# Interface edits in an antibody Fv against a RelE/ParE family toxin

The starting design is an antibody Fv modelled against a type II toxin-antitoxin system RelE/ParE family toxin from Bacillota. All structures and outcomes here are computed, with each edit judged from a predicted interface rather than an experiment.

Target sequence: MTALKMMDNVEKAIMGLAVMPQKCPLVTDERLAMMGYRKLFVKNYIVFFTINEKSKVVDIERILYARRDWRHII

Starting design: VH: EVQLVESGAEVKKPGSSVKVSCKASGGTFSFIPISWVRQAPGQGLEWMGRIAGYSRVARYAQKFQGRVTITADESTSTAYMELSSLRSEDTAVYYCAREPLVLFGIGFDYWGQGTTVTVSS VL: QSALTQPASVSGSLGQSVTISCTGTSSDVGFDNLFSWYQQHPGKAPNLMIYDTNRPSGVSNRFSGSKSGNTASLTISGLQAEDEADYYCSSDDLIGTVVFGGGTKLTVL

Predicted structure:
Amino acid sequence: MTALKMMDNVEKAIMGLAVMPQKCPLVTDERLAMMGYRKLFVKNYIVFFTINEKSKVVDIERILYARRDWRHII
Amino acid sequence: EVQLVESGAEVKKPGSSVKVSCKASGGTFSFIPISWVRQAPGQGLEWMGRIAGYSRVARYAQKFQGRVTITADESTSTAYMELSSLRSEDTAVYYCAREPLVLFGIGFDYWGQGTTVTVSS
Amino acid sequence: QSALTQPASVSGSLGQSVTISCTGTSSDVGFDNLFSWYQQHPGKAPNLMIYDTNRPSGVSNRFSGSKSGNTASLTISGLQAEDEADYYCSSDDLIGTVVFGGGTKLTVL
């Protein structure tokens, strides 16, 4: 998959967060989960984000290449 | 060919601010996180912060929180780092660096040439 | 604050192997840190040699990285004069912070 095509998939998934972003699970780290950090997997990528309830904005914190085994432990 | 070209050397007085630019060429700028790393004379590398790809949310190392601002201008493919309230210990070489396009968040595969900032009274 | 511990210096003779260690603390995000290694010659920007345990395209296969627990290791085999440089490890906590080790000066004897 080309880099451009992978970014299209990630962007489409991110745009989908406009609808019920709270459905995405919190990260497993307790400290970061209490700060509201959530995760979204897109193919081999993981998107970390937070929800600012006051401004109604989803803040994309980071996009990382996620190894397959991370799907069960992050 | 991907390149990161930084602005020229700066000499500054204590209490002032410096703004260093980092222009990306030869590749895609969107979705690419840009970090800033400094190195004082004879010292090691020190990560200052990053501006995320796509969202352009910035995150800073605790030591620099409140003094550093990292921004990006998509139209010119340029990232900026501004450090305020300069002190003599801020004398350093300031590097911009990017993460690999396919492997975001794992290492810095391209670095700028470095910008020397000298803070003297 | 998390810190990465590296030896201040290591040395090896031409043609031999050396290993540089980098030890951190447990990850705050509940999984292993992502370690990277950089080579820096005097007056130059750092150069990425290893990301996690992988070698970027164009980096000699004399350089290899490994990790066990919170310790990453860079091994340089077939030591050459141009390997004399400073070496930095870094770790990434996945959410947004990067920490560098203090650096290791490699001397080739």
């Amino acid at each position: 998959m080309t880099a451009l095509k992978m970014m299209d998939n990630v962007e489409k998934a991110i745009m989908g967060l406009a609808v019920m972003p709270q459905k995405c699970p919190l990260v497993t780290d307790e400290r970061l989960a209490m700060m509201g950090y959530r995760k979204l997997f897109v193919k081999n990528y993981i998107v970390f984000f937070t929800i600012n309830e006051k401004s109604k904005v989803v803040d994309i914190e980071r996009i990382l290449y996620a190894r397959r085994d991370w799907r069960h432990i992050i | 060919e991907v390149q990161l070209v930084e602005s020229g050397a700066e000499v500054k007085k204590p209490g002032s601010s410096v703004k260093v630019s980092c222009k990306a060429s030869g590749g895609t700028f969107s979705f690419i996180p840009i970090s800033w790393v400094r190195q004082a004379p004879g010292q090691g590398l020190e990560w200052m912060g990053r501006i995320a790809g796509y969202s352009r949310v910035a995150r800073y190392a605790q030591k620099f929180q409140g003094r550093v601002t990292i921004t990006a201008d998509e139209s010119t493919s340029t990232a900026y780092m501004e450090l305020s309230s300069l002190r003599s210990e801020d004398t350093a070489v300031y590097y911009c660096a990017r993460e690999p396009l396919v492997l975001f968040g794992i290492g810095f595969d391209y670095w700028g040439q470095g910008t020397t900032v000298t803070v003297s009274s | 604050q998390s810190a990465l511990t590296q030896p201040a210096s290591v040395s090896g003779s031409l043609g031999q192997s050396v290993t540089i260690s980098c030890t951190g603390t447990s990850s705050d995000v509940g999984f292993d840190n992502l370690f990277s290694w950089y080579q820096q010659h005097p007056g130059k920007a750092p150069n990425l040699m290893i990301y996690d345990t992988n070698r970027p395209s164009g980096v000699s296969n004399r350089f290899s990285g490994s990790k066990s627990g919170n310790t990453a290791s860079l091994t340089i085999s077939g030591l050459q004069a141009e390997d004399e440089a400073d070496y930095y490890c870094s770790s990434d906590d996945l959410i947004g912070t990067v920490v560098f080790g203090g650096g290791t000066k490699l001397t080739v004897l």

Numbering is sequential along each chain. Binder residues are marked heavy or light, and all others belong to the target.

The Fv sits across a target strand, where heavy Ser55 hydrogen-bonds to the Ile60 backbone, heavy Arg59 pairs with Glu61, and heavy Glu99 and light Asp92 form salt bridges with Arg62. Heavy Phe31 and heavy Tyr54 cover the helical surface bearing Met7, Glu11 and Ile14. The light chain meets a largely hydrophobic region that includes Leu32, Tyr37, Phe48 and Trp70.

## The central strand and its surroundings

Trial 1 puts tryptophan in place of heavy Arg50 in CDR-H2, and predicted affinity is lower. The arginine lies near the like charge of target Arg62, yet replacing it brings no benefit. The variant cannot be placed reliably, so crowding by the rigid indole is only a possible explanation. The starting design remains the baseline.

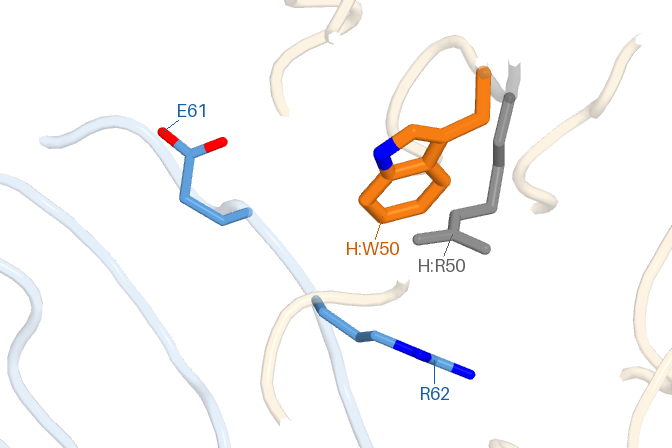
Tryptophan (orange) in place of heavy Arg50 (gray), with target Glu61 and Arg62 in blue. These views use one predicted model apiece and draw its polar contacts as dashes; the text goes by what most predictions agree on, which may be fewer bonds.

Trial 2 puts glycine in place of heavy Leu103 and valine in place of heavy Phe104 in CDR-H3, for a large predicted gain. Both old side chains only graze target Tyr65. The glycine does likewise, while the valine brushes Arg67 and Trp70. Elsewhere, heavy Arg50 gains a hydrogen bond to the Glu61 backbone and heavy Tyr54 reaches Ile63, although light Leu94 leaves Leu64 and Trp70. A slimmer loop may let the Fv settle differently against the strand, but neither edit can be credited alone. Both enter the baseline.

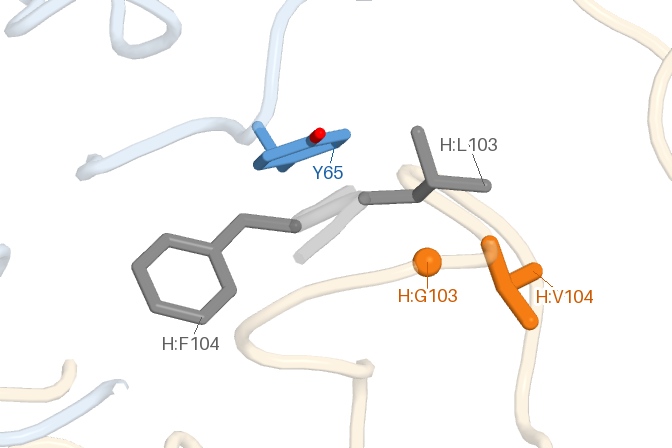
Glycine in place of heavy Leu103 and valine in place of heavy Phe104 near target Tyr65, with the old binder overlaid on the new pose.

With tyrosine in place of heavy Ala52 in CDR-H2, trial 3 ranks far worse. The alanine makes only faint contact with target Ile60 and Glu61, and the variant has no dependable pose. There is probably too little room for a ring so near the strand, and alanine stays.

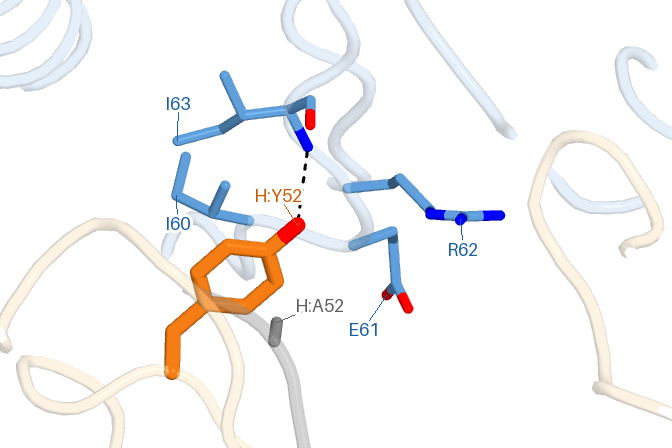
Tyrosine in place of heavy Ala52, beside target Ile60, Glu61, Arg62 and Ile63.

## The hydrophobic surfaces around Phe48 and Trp70

In trial 4, tyrosine in place of light Ile95 in CDR-L3 gives a predicted loss. Isoleucine nestles against target Leu32, Tyr37 and Phe48, whereas tyrosine trades Tyr37 for Val27 and Ile74. Heavy Leu101 gains Ala3 and light Leu94 regains Leu64, but heavy Phe31 loses Ile63 and heavy Arg50 loses its backbone hydrogen bond. The ring may extend its own reach at the cost of the heavy chain's fit on the strand.

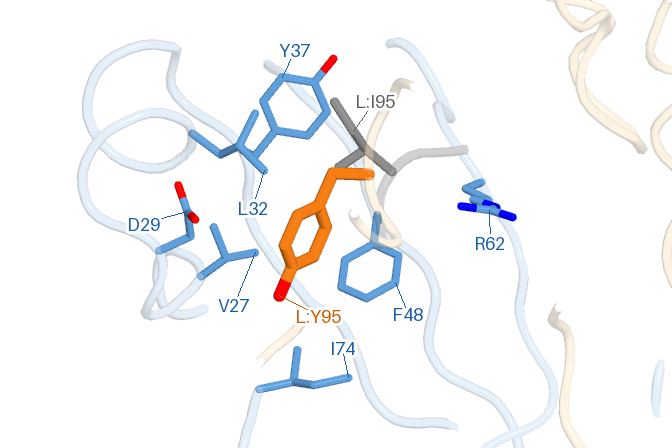
Tyrosine in place of light Ile95, among target Val27, Leu32, Tyr37, Phe48 and Ile74.

Leucine in place of heavy Gly105 in CDR-H3, trial 5, is predicted to be damaging. Glycine skims target Arg62, Leu64 and Tyr65, while leucine rests against Leu64, Ala66 and Trp70. The added packing does not explain the result. The loop may depend on backbone shapes that glycine adopts more easily.

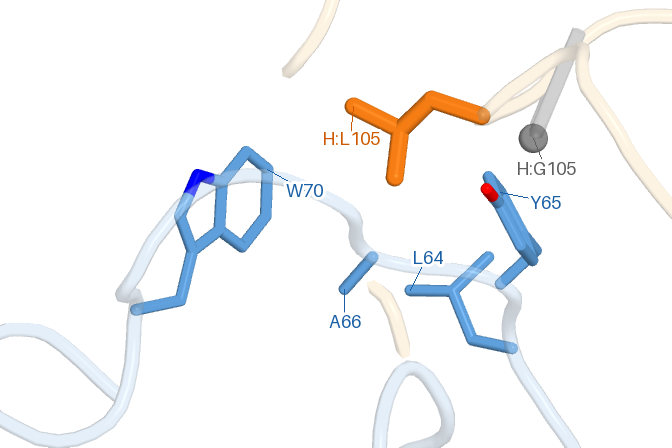
Leucine in place of heavy Gly105, with target Leu64, Tyr65, Ala66 and Trp70.

## CDR-H2 between strand and helix

Trial 6 puts isoleucine in place of heavy Val57, and predicted affinity is higher. Valine is only just within reach of target Asp59, Ile60 and Glu61, whereas isoleucine lies against Asp59. One extra carbon plausibly closes a small gap while preserving the branched shape. The edit joins the baseline.

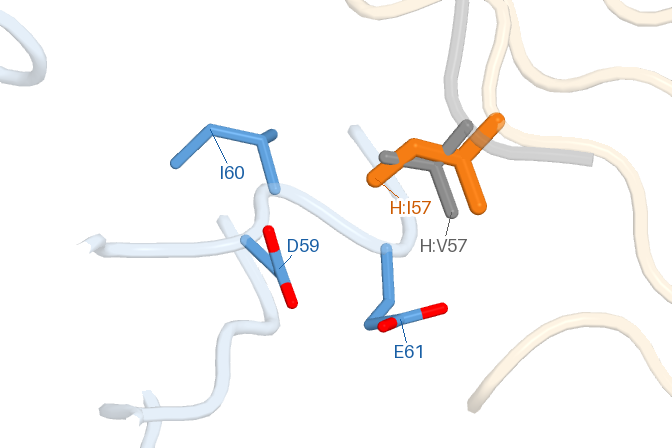
Isoleucine in place of heavy Val57, beside target Asp59, Ile60 and Glu61.

Trial 7 puts isoleucine in place of heavy Tyr54 and ranks worse. Tyrosine spans helical Glu11 and Ile14 and strand residues Ile60 and Ile63, but isoleucine retains only the strand pair. Nearby residues gain contacts, including a salt bridge from heavy Arg50 to Glu61. However, heavy Leu101 loses its backbone hydrogen bond to Tyr45, and heavy Ile106 leaves Trp70. The longer aromatic side chain appears better suited to bridging helix and strand.

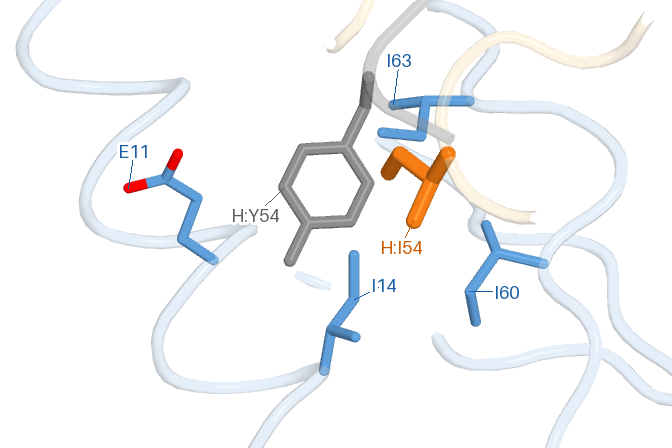
Isoleucine in place of heavy Tyr54, with target Glu11, Ile14, Ile60 and Ile63.

## Contacts with Trp70, Tyr45 and Ile60

Trial 8 combines alanine in place of heavy Ile106 in CDR-H3 with leucine in place of light Ile95, and predicted affinity is far lower. Alanine gives up the isoleucine's contact with target Trp70 and finds no lasting substitute. Leucine keeps the same partners, Leu32, Tyr37 and Phe48. The contacts point toward the heavy edit, although this trial cannot separate the two.

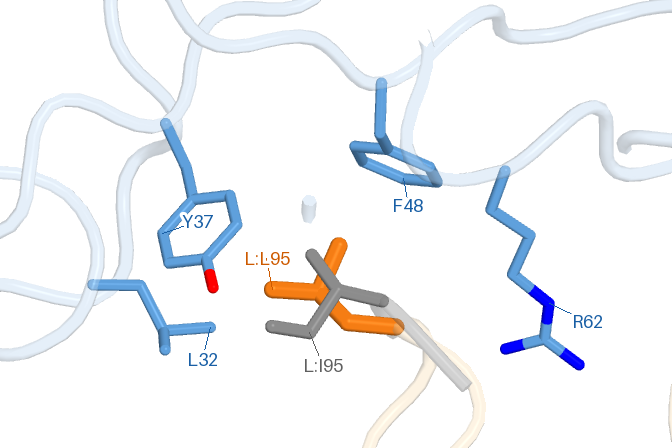
Leucine in place of light Ile95, with target Leu32, Tyr37, Phe48 and Arg62.

Serine in place of heavy Ile106, the sole edit in trial 9, brings a large predicted loss. Serine loses Trp70 and merely grazes Arg62, and new packing by heavy Arg59 and light Ile95 against Glu61 does not compensate. As with alanine, a short side chain seems unable to replace the nonpolar surface that isoleucine offers the target's indole ring.

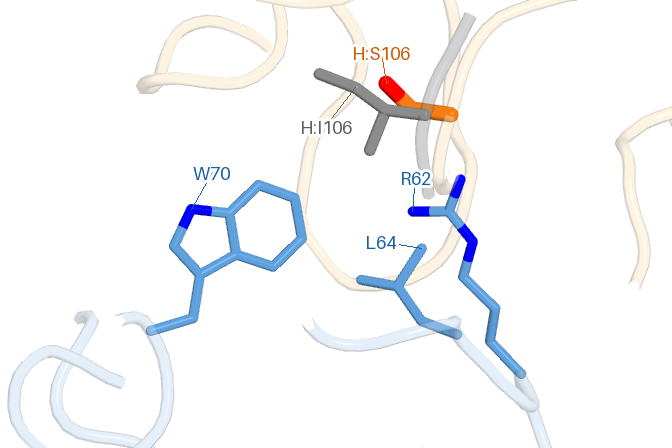
Serine in place of heavy Ile106, near target Arg62, Leu64 and Trp70.

With serine in place of heavy Leu101 in CDR-H3, trial 10 ranks worse. Leucine lies against target Ala3 and Met7 while its backbone hydrogen-bonds to Tyr45, and serine maintains none of these contacts. Heavy Val102 now meets Tyr45, but heavy Ile106 loses Trp70. The leucine's hydrophobic anchoring probably helps position the whole loop, backbone included.

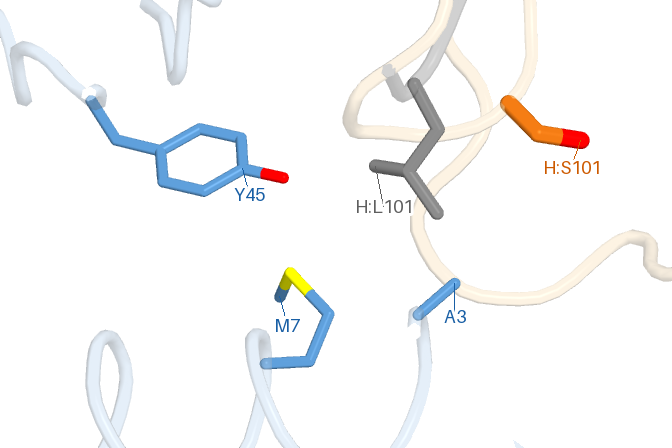
Serine in place of heavy Leu101, with target Ala3, Met7 and Tyr45.

In trial 11, asparagine in place of heavy Ser55 in CDR-H2 lowers predicted affinity. Both residues touch target Ile60, but only serine hydrogen-bonds to its backbone, suggesting that the short hydroxyl suits this spacing better than an amide. CDR-H3 contacts also change: heavy Val104 takes over from heavy Ile106 at Trp70, and the heavy Gly105 backbone bonds to Arg62. The baseline keeps serine.

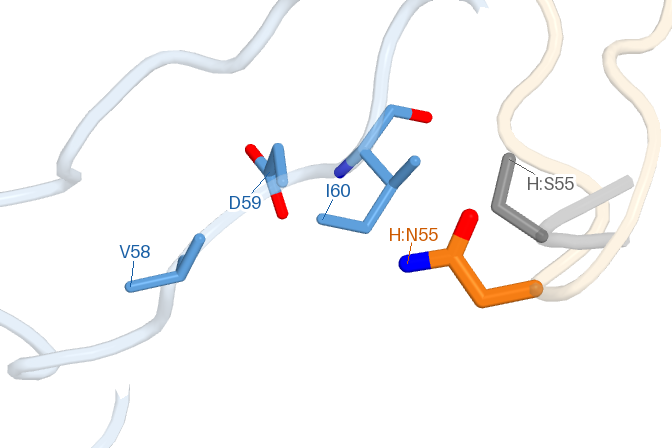
Asparagine in place of heavy Ser55, beside target Val58, Asp59 and Ile60.

## The light-chain face

Trial 12 pairs tyrosine in place of light Gly30 in CDR-L1 with asparagine in place of light Tyr51 in the framework, and it ranks far worse. The new tyrosine reaches target Asp29, where glycine has no consistent partner, while asparagine loses a glancing contact with Arg67. Heavy Arg50 also loses its hydrogen bond to Glu61, and heavy Ile106 parts from Trp70. These losses suggest a shift of the Fv, to which either edit could contribute.

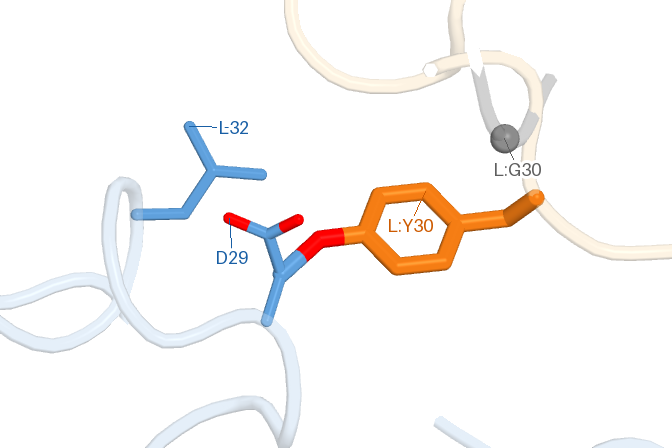
Tyrosine in place of light Gly30 near target Asp29 and Leu32, with the old binder overlaid on the new pose.

Isoleucine in place of light Gly96 in CDR-L3, trial 13, is predicted to be damaging. Glycine sits at the fringe of target Arg62, whereas isoleucine leans on Tyr37. Light Ile95 gains Val27, but the bond from heavy Arg50 to the Glu61 backbone disappears again. A branched side chain may distort the loop enough to outweigh the new packing.

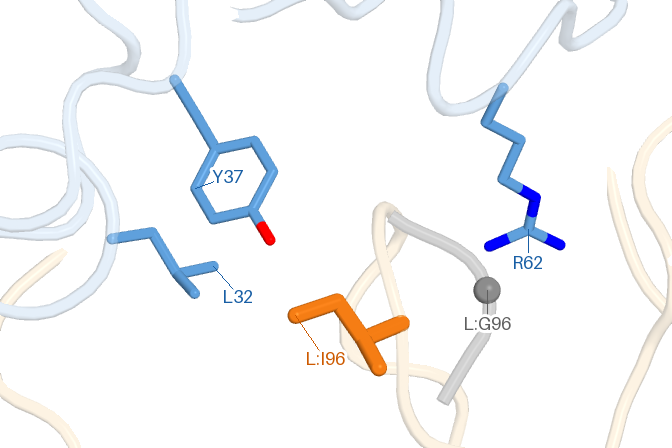
Isoleucine in place of light Gly96, with target Leu32, Tyr37 and Arg62.

Trial 14 puts isoleucine in place of light Asp92 and tryptophan in place of light Ile95, for a large predicted loss. In the baseline, the aspartate pairs with target Arg62 and light Ile95 meets Leu32, Tyr37 and Phe48. The variant's pose is too uncertain to read. Losing the charge and adding a bulky ring are both plausible costs, the latter consistent with trial 4, but their shares are unknown. Neither edit is carried forward.

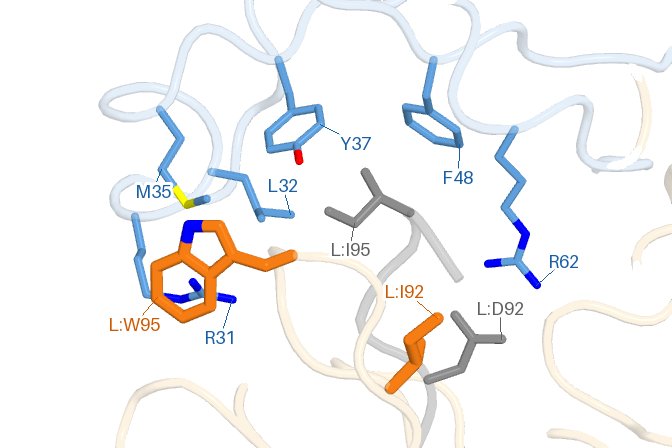
Isoleucine in place of light Asp92 and tryptophan in place of light Ile95, overlaid on the earlier pose near target Leu32, Tyr37, Phe48 and Arg62.

## The N-terminal helix

Phenylalanine in place of heavy Thr28 in CDR-H1, trial 15, is predicted to be advantageous. Threonine contacts only target Leu4, while phenylalanine covers Ala3, Leu4 and Met7. A broad nonpolar ring likely matches this hydrophobic helix face better than a small polar side chain does. The edit joins the baseline.

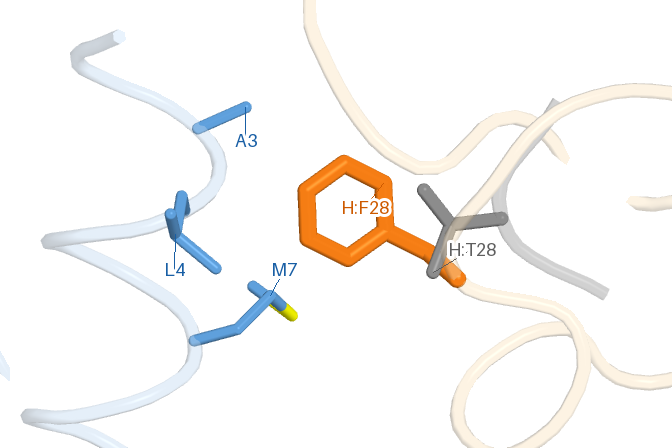
Phenylalanine in place of heavy Thr28, with target Ala3, Leu4 and Met7.

## The whole interface

The best design is that of trial 15, which ranks far better than the start and has a confidently predicted interface. Its heavy chain carries Phe28, Ile57, Gly103 and Val104, and its light chain is unchanged.

Final design: VH: EVQLVESGAEVKKPGSSVKVSCKASGGFFSFIPISWVRQAPGQGLEWMGRIAGYSRIARYAQKFQGRVTITADESTSTAYMELSSLRSEDTAVYYCAREPLVGVGIGFDYWGQGTTVTVSS VL: QSALTQPASVSGSLGQSVTISCTGTSSDVGFDNLFSWYQQHPGKAPNLMIYDTNRPSGVSNRFSGSKSGNTASLTISGLQAEDEADYYCSSDDLIGTVVFGGGTKLTVL

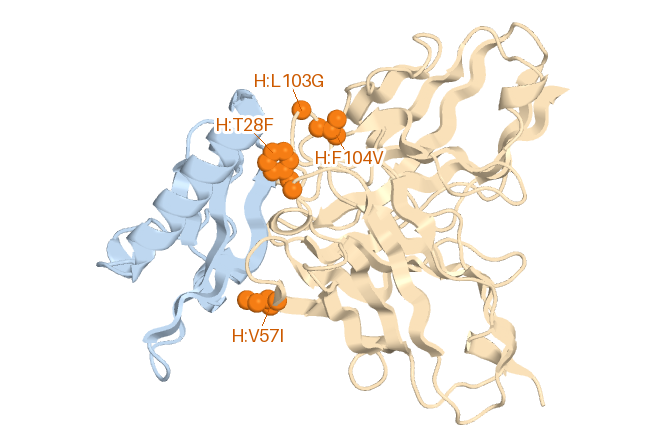
The final complex, with the target pale blue, the binder pale orange and side chains that differ from the start as orange spheres.

The predictions favor a binder that meets the central strand with polar groups and covers the surfaces around it with well-fitted hydrophobic ones. On the strand, they prefer the small hydroxyl of heavy Ser55 at Ile60, heavy Arg50 at the Glu61 backbone and branched heavy Ile57 at Asp59. Salt bridges persist from heavy Arg59 to Glu61 and from heavy Glu99 and light Asp92 to Arg62, although none is tested alone.

Around the strand, they favor aromatic rings at heavy positions 28 and 54 against the helix, and sizeable aliphatic side chains at heavy 101 and 106 against Met7 and Trp70, respectively. Light Leu94 and light Ile95 together cover the Leu32, Tyr37 and Phe48 patch.

The predictions also prefer the small heavy Gly103 and Val104 pair, and glycine at heavy 105 and light 96. They argue against large rings at heavy 50, heavy 52 and light 95, against shrinking heavy 101 or 106, and against added packing that costs a hydrogen bond to the strand's backbone.